Biochemist: What makes this patch of the target hard to bind is its mixture. Greasy side chains (M68, F71, L79, Y80, V83) sit among arginines (R60, R63, R72, R76, R121), with a few acids (D61, D64, D74) in between. A binder has to cover the grease without stranding charge. The target is a DUF4124 domain-containing protein from Xanthomonadales.
Target sequence: MQTLFAIALALNVSLPGATYKCRDAQGNWTAQACISAAPLPESDYIRQQRLRQAVYKQRRDVRDRLSMYCFRQDTRGSLYDCVDQQMLAYDIINQLAKQLGPISPNSAKLAGCMAENLDARSQATDYRRTMECYFLR
The binder is a nanobody, and its starting sequence is the first current lead.
Starting binder: QVQLVESGGGLVRTGGSLRLSCAASGSISGPSIWKWYRQAPGLQREWIATIDSDEEPEYASSVEGRFTGSRENEETVYLYLNNLEPEDTAVYYCEVFIVRSFALYWGQGTQVTVSS

A model of the two together, with the target as the first chain:
Amino acid sequence: MQTLFAIALALNVSLPGATYKCRDAQGNWTAQACISAAPLPESDYIRQQRLRQAVYKQRRDVRDRLSMYCFRQDTRGSLYDCVDQQMLAYDIINQLAKQLGPISPNSAKLAGCMAENLDARSQATDYRRTMECYFLR
Amino acid sequence: QVQLVESGGGLVRTGGSLRLSCAASGSISGPSIWKWYRQAPGLQREWIATIDSDEEPEYASSVEGRFTGSRENEETVYLYLNNLEPEDTAVYYCEVFIVRSFALYWGQGTQVTVSS
Repeated sequence: MQTLFAIALALNVSLPGATYKCRDAQGNWTAQACISAAPLPESDYIRQQRLRQAVYKQRRDVRDRLSMYCFRQDTRGSLYDCVDQQMLAYDIINQLAKQLGPISPNSAKLAGCMAENLDARSQATDYRRTMECYFLR
Repeated sequence: QVQLVESGGGLVRTGGSLRLSCAASGSISGPSIWKWYRQAPGLQREWIATIDSDEEPEYASSVEGRFTGSRENEETVYLYLNNLEPEDTAVYYCEVFIVRSFALYWGQGTQVTVSS
């Protein structure tokens, strides 16, 4: 539901000077503002595809931030190794977060470890240090 | 594909100045981070400067105060070399990391020779 509504709103974001059009009750195109219609049910296949795309985009955004973090520190050509190690740690932390759920002492500890290891310049979390904080302290 | 071309190297006397440039042959979309390195014969490659569009440039201590990096546009960066010393003699390389394509590119280098 929210995903379909968010996509419809994104498709309705226009260039300057453009108007969005909807069909009226007679099926004609109109310049009136689109009033929300009841959303059509999404197939499980399409819903799962959108969820996979969202997870992929999130993981890519994390990799992009980690790649900047790794590259700024790199003086010896270790960028790809740094990113690979951080992405492995991210995947472990992500699975851990799912297992802990949103409200527990351990999820609070994990959130604290992530906050301690946020690099302000890159806005990347150092997930290797986050793992060390959570598992070894 | 991106190809980088360094230029502006040459022979100068001690105390002289040069401007090195690094130009990409293709378009770069989105964030990129540029670095300058140098390598003297028989020595390891040395990092010199990092040029980021969002931050002030960073420099190695060996060149800070004498070298200045700047970005002209999305495809071109400069390195201004001032107060050159014979120890600055090296091949100078640029490197770019293109974040969205997750790709590194190197130039072939430009020779800087500082005579006494």

Structural biologist: One caution first: the structures and the shifts in binding are all computed, and none has been measured. Each step is compared with the current lead.

Biochemist: The first step pairs D52M in CDR2 with R100Q in CDR3. How does it fare?

Structural biologist: The pair is predicted to be damaging, so the starting design stays the current lead. The binder's D52 makes a salt bridge with the target's R72, while M52 can only lie against it. R100 grazes R60 and R63, and Q100 makes a backbone hydrogen bond to R60. The binder's E55 picks up a salt bridge with R72, so the lost charge pairing is partly replaced, and the contacts don't say which swap costs more.

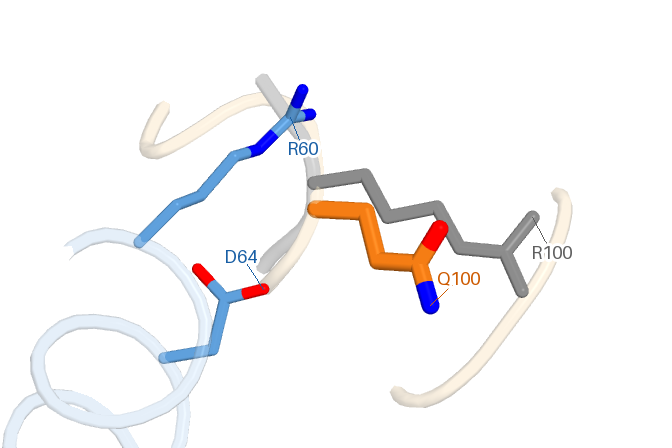
R100Q in close-up, old side chain gray and new one orange, with the target's R60 and D64 in blue. Each close-up shows one of several predicted models, with close polar atoms joined by dashes; the text goes by what most predictions agree on, which may be fewer bonds.

Biochemist: Next come two neighbors in CDR3, F102S and A103V.

Structural biologist: Together they are computed to be highly unfavorable, and neither is kept. F102 nestles among the target's R63, S67, Y80 and V83 and adds a backbone hydrogen bond to Y80; A103 only brushes Y80. The model can't place the variant reliably. Presumably a small, polar serine can't fill the space of a phenyl ring.

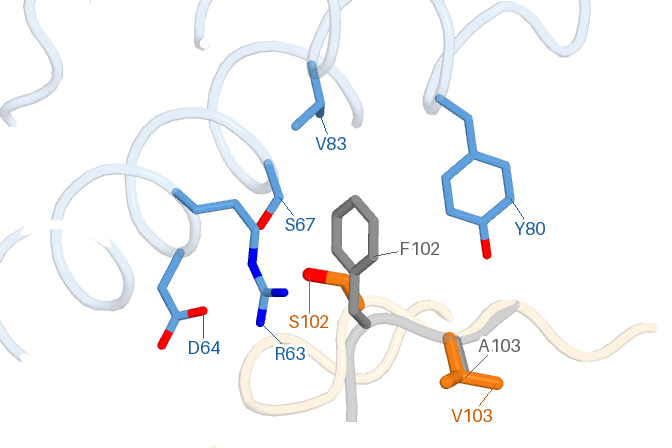
F102S and A103V, laid onto the earlier design's pose, near the target's R63, D64, S67, Y80 and V83.

Biochemist: What about F97Y with R100W, both in CDR3?

Structural biologist: That step is predicted to be damaging, and the current lead is unchanged. Y97 keeps F97's contacts with the target's S67, F71 and L79 and even gains a hydrogen bond to S67. W100 trades a light touch on R60 and R63 for one on D64, and the binder's framework W47 lets go of T75. These contacts don't really explain the loss.

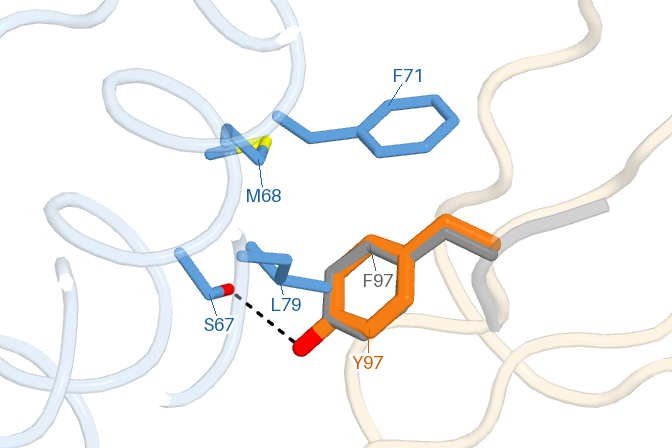
F97Y beside the target's S67, M68, F71 and L79.

Biochemist: The same CDR3 region again, now with F97L and F102Y.

Structural biologist: This pair is predicted to be advantageous, and both swaps enter the current lead. Oddly, the contacts shrink. L97 still rests on the target's S67 and F71 but leaves L79, and Y102 holds R63, S67, Y80 and V83 without F102's backbone hydrogen bond to Y80. So the contact list doesn't account for the gain, and neither swap can claim it alone.

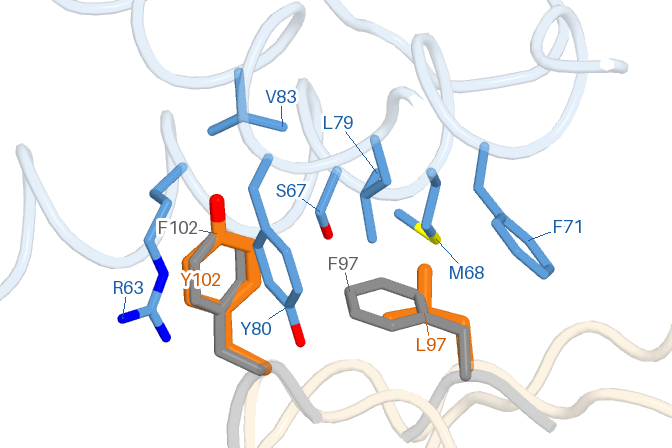
F97L and F102Y among the target's R63, S67, M68, F71, L79, Y80 and V83.

Biochemist: Now W34L in CDR1 and E95I in CDR3.

Structural biologist: They are computed to be strongly unfavorable, and the current lead stands. W34 has no steady contact with the target, whereas E95 lies against F71. The variant has no trustworthy pose, so the contacts can't tell us why. The trouble with W34L may lie inside the binder, but that is a guess.

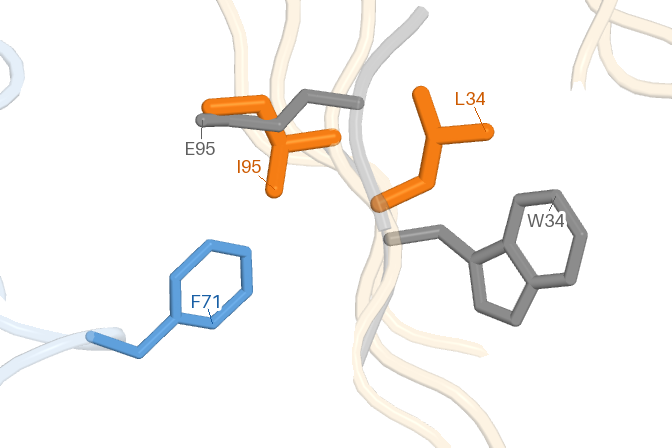
W34L and E95I, with the target's F71.

Biochemist: Then E58I in CDR2 with L97F, which puts the original phenylalanine back in CDR3.

Structural biologist: The combination is predicted to be damaging and is dropped. F97 regains the target's L79, and Y102 regains a backbone hydrogen bond to Y80. E58, however, gives up its salt bridge with R121, and I58 merely skims R72. A likely reason is that isoleucine can offer an arginine neither charge nor a hydrogen bond.

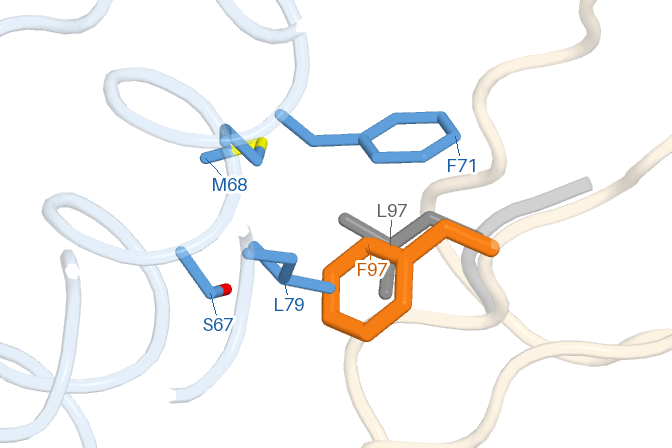
L97F beside the target's S67, M68, F71 and L79.

Biochemist: Over in CDR1, the swaps are P31K and I33L.

Structural biologist: Both are carried forward, because the pair is computed to be favorable. P31 only grazes the target's M68, while K31 settles against it, probably thanks to its longer side chain. L33 covers the same M68, F71 and R72 as I33. Elsewhere, the binder's E58 adds a salt bridge with R72 and closer packing on R121, though W47 loses T75.

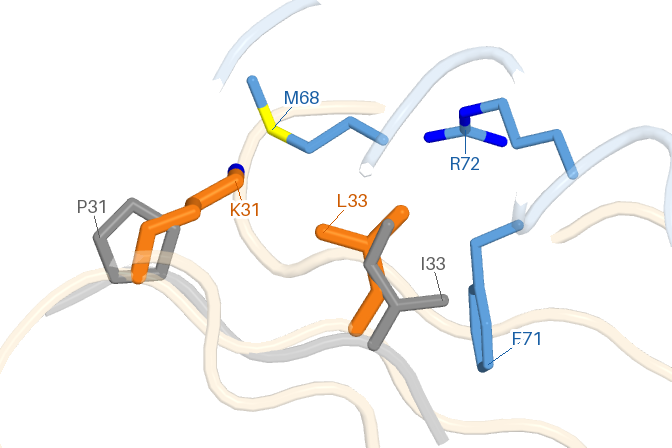
P31K and I33L beside the target's M68, F71 and R72.

Biochemist: How about D52G in CDR2 together with L104A at the end of CDR3?

Structural biologist: This one is predicted to be tolerated, with binding about unchanged, so the current lead stays as it is. G52 loses the salt bridge with the target's R72. A104 keeps the backbone hydrogen bond to Y80 but not L104's packing against F71, L79 and Y80. L97 does reach M68 as well, which may offset part of that, but the contacts don't fully explain so mild a result.

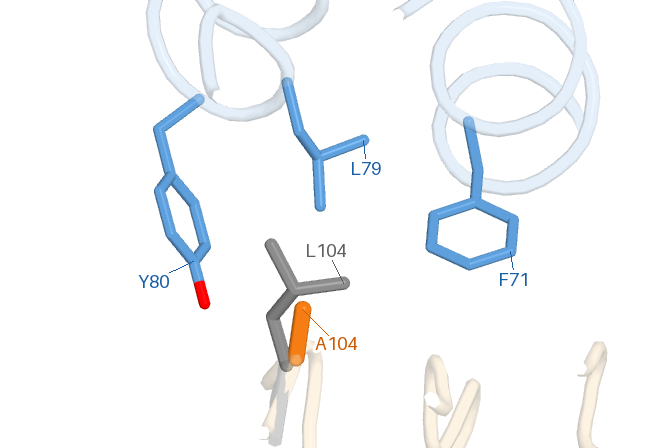
L104A near the target's F71, L79 and Y80.

Biochemist: The next step is K31W in CDR1 with V99K in CDR3.

Structural biologist: It is predicted to be severely damaging, and K31 and V99 remain. Both rest on the target's M68, and V99 also touches D64. The variant can't be placed with confidence. One inference is that a charged lysine is a poor substitute for greasy valine at position 99, but the swaps were not separated.

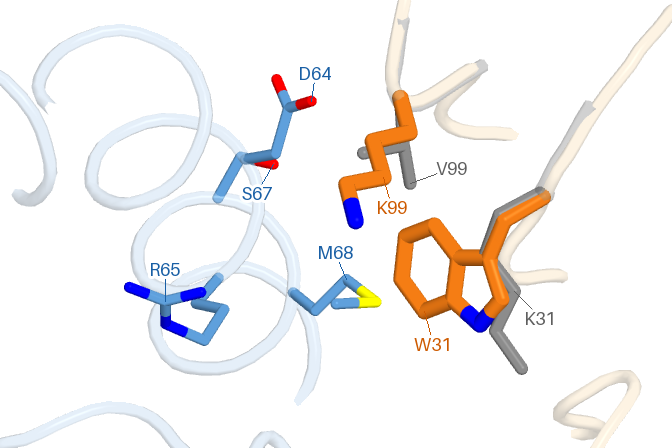
K31W and V99K, laid onto the earlier design's pose, near the target's D64, R65, S67 and M68.

Biochemist: And L97I with Y102G, both in CDR3?

Structural biologist: Binding is computed to be far less favorable, so the current lead holds. L97 covers the target's S67 and F71, while Y102 spans R63, S67, Y80 and V83 and makes a backbone hydrogen bond to Y80. No dependable pose survives. Glycine has no side chain to cover that surface, which probably matters, though L97I could contribute.

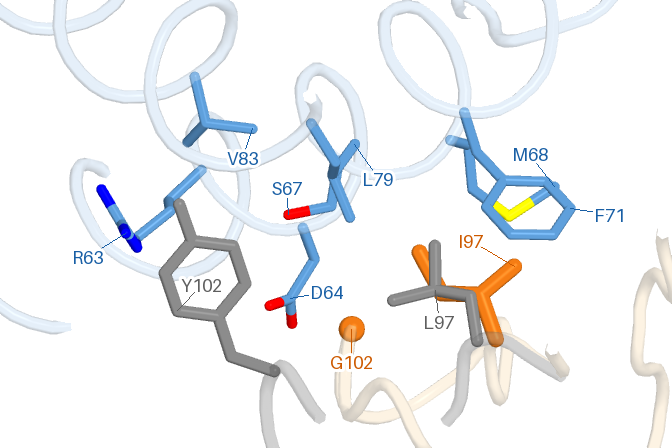
L97I and Y102G near the target's R63, D64, S67, M68, F71, L79 and V83.

Biochemist: Back to CDR2, with T50L and E58Q.

Structural biologist: The pair is predicted to be neutral and isn't adopted. L50 leans on the target's F71 and R72, where T50 only grazes R72. Q58 replaces E58's salt bridges with R72 and R121 by a hydrogen bond to R72, and E55 now forms a salt bridge with R72. Perhaps these gains balance the lost charge at 58.

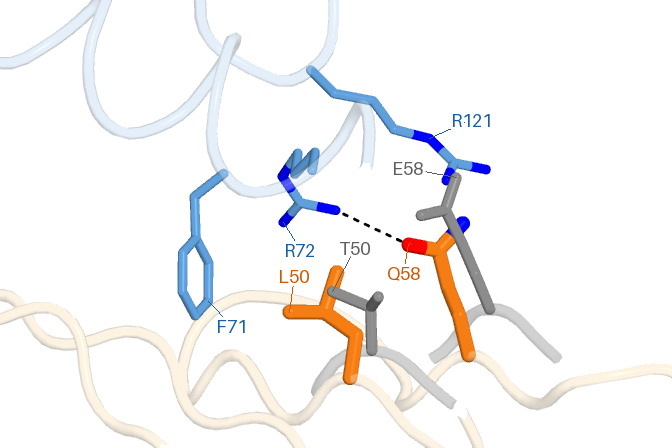
T50L and E58Q beside the target's F71, R72 and R121.

Biochemist: E55L in CDR2 and E95H in CDR3 follow.

Structural biologist: They are computed to make little difference, so neither is carried forward. L55 rests on the target's R121, where E55 had only a light touch on R72 and R121. H95 still sits against F71, as E95 does. With so little contact changed, a flat result seems reasonable.

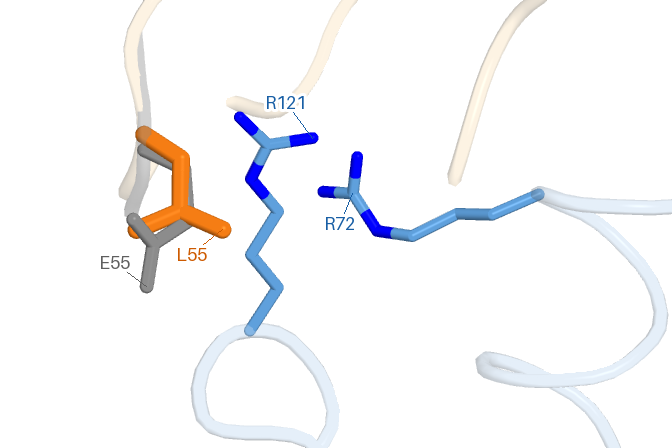
E55L beside the target's R72 and R121.

Biochemist: Now L33V in CDR1, with L97F once more in CDR3.

Structural biologist: The step is predicted to be highly damaging and is set aside. F97 again adds the target's L79 to S67 and F71. V33, though, touches only F71, where L33 also covers M68 and R72. Valine's shorter side chain is a plausible cause, but L97F came along with it.

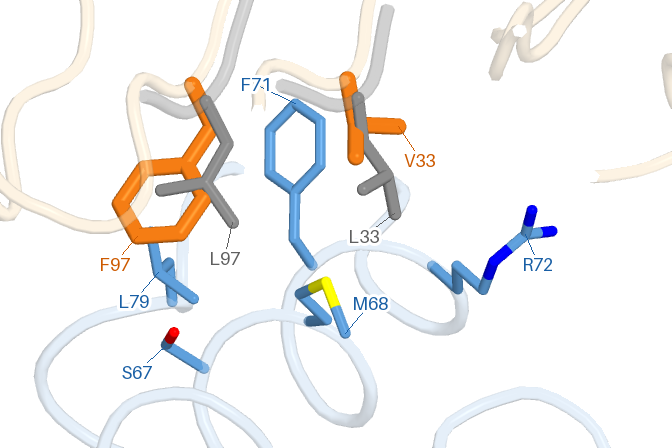
L33V and L97F among the target's S67, M68, F71, R72 and L79.

Biochemist: Next, E55V in CDR2 and Y102L in CDR3.

Structural biologist: This step is predicted to be advantageous, and the current lead takes on both. V55 touches R72 and R121 as lightly as E55 did. L102 leaves the target's R63 and S67, gains L79, and keeps Y80, V83 and the backbone hydrogen bond to Y80. L104 loses its own such bond. Leucine's greasy side chain probably suits L79 and V83, though E55V may share the credit.

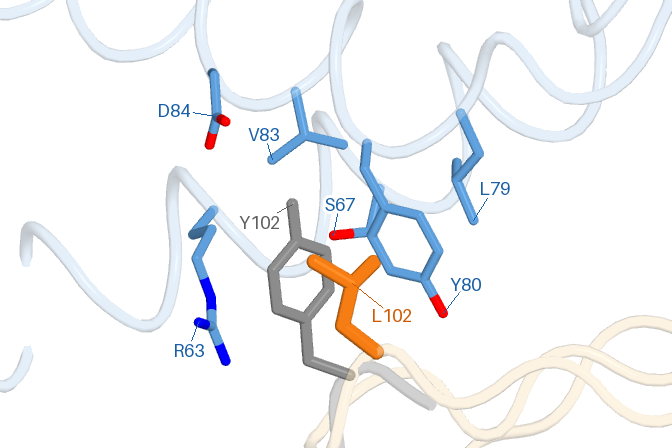
Y102L near the target's R63, S67, L79, Y80, V83 and D84.

Biochemist: What do K31Q in CDR1 and R100S in CDR3 do?

Structural biologist: They are computed to be unfavorable, so K31 and R100 stay. Q31 still rests on the target's M68. In the current lead, R100 lies against R60 and D64 and makes a salt bridge with D64, despite the like charge of R60. S100 offers only a backbone hydrogen bond to R63. Losing the positive charge beside D64 is the likelier cost.

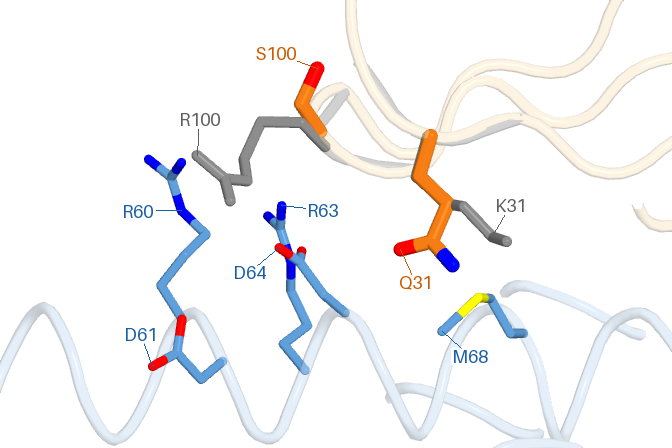
K31Q and R100S near the target's R60, D61, R63, D64 and M68.

Biochemist: Which design comes out best overall?

Structural biologist: The current lead does, carrying P31K, I33L, E55V, F97L and F102L relative to the start. It is predicted to bind far better than the starting design.
Final binder: QVQLVESGGGLVRTGGSLRLSCAASGSISGKSLWKWYRQAPGLQREWIATIDSDVEPEYASSVEGRFTGSRENEETVYLYLNNLEPEDTAVYYCEVLIVRSLALYWGQGTQVTVSS

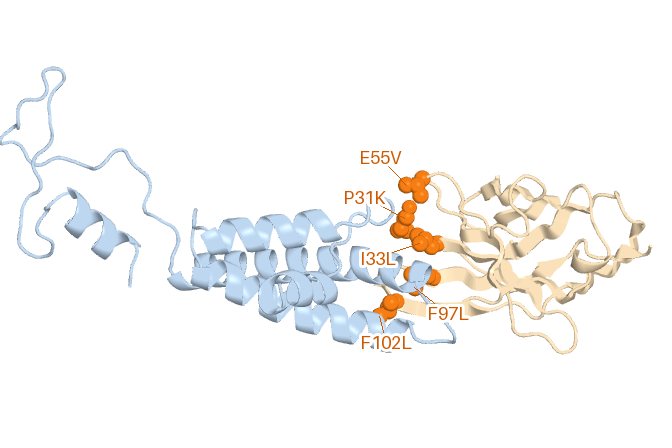
The whole final complex, target pale blue and binder pale orange, with side chains that differ from the start shown as orange spheres.

Biochemist: So what does this target want from a binder?

Structural biologist: The predictions favor a greasy core ringed by well-placed charge. L33, L97, V99, L102 and L104 cover the target's M68, F71, L79, Y80 and V83, and K35 adds a hydrogen bond to the backbone of F71. Position 102 needs bulk: phenylalanine, tyrosine and leucine all give modelled poses, while steps with serine or glycine fail badly. Leucine looks best at 97, since every step that changes it to something else does worse, but always alongside another swap.

Biochemist: And the charged positions?

Structural biologist: R100 is worth keeping near D64, as all three steps that replace it are predicted to be damaging, each with a partner swap. K31 suits M68. At 58, a side chain that can pair or hydrogen-bond with R72 or R121 looks safer than a greasy one. D52 also pairs with R72, but D52G is tolerated alongside L104A, so neither D52 nor the bulk of L104 looks essential. Positions 50 and 55 seem permissive.

Biochemist: What should a designer avoid?

Structural biologist: Avoid small or polar residues at 102, a shortened side chain at 33, and lysine at 99. Be wary of changing W34 or E95 together, although E95H is tolerated alongside E55L. Because the swaps came in pairs, these are leanings to test one at a time.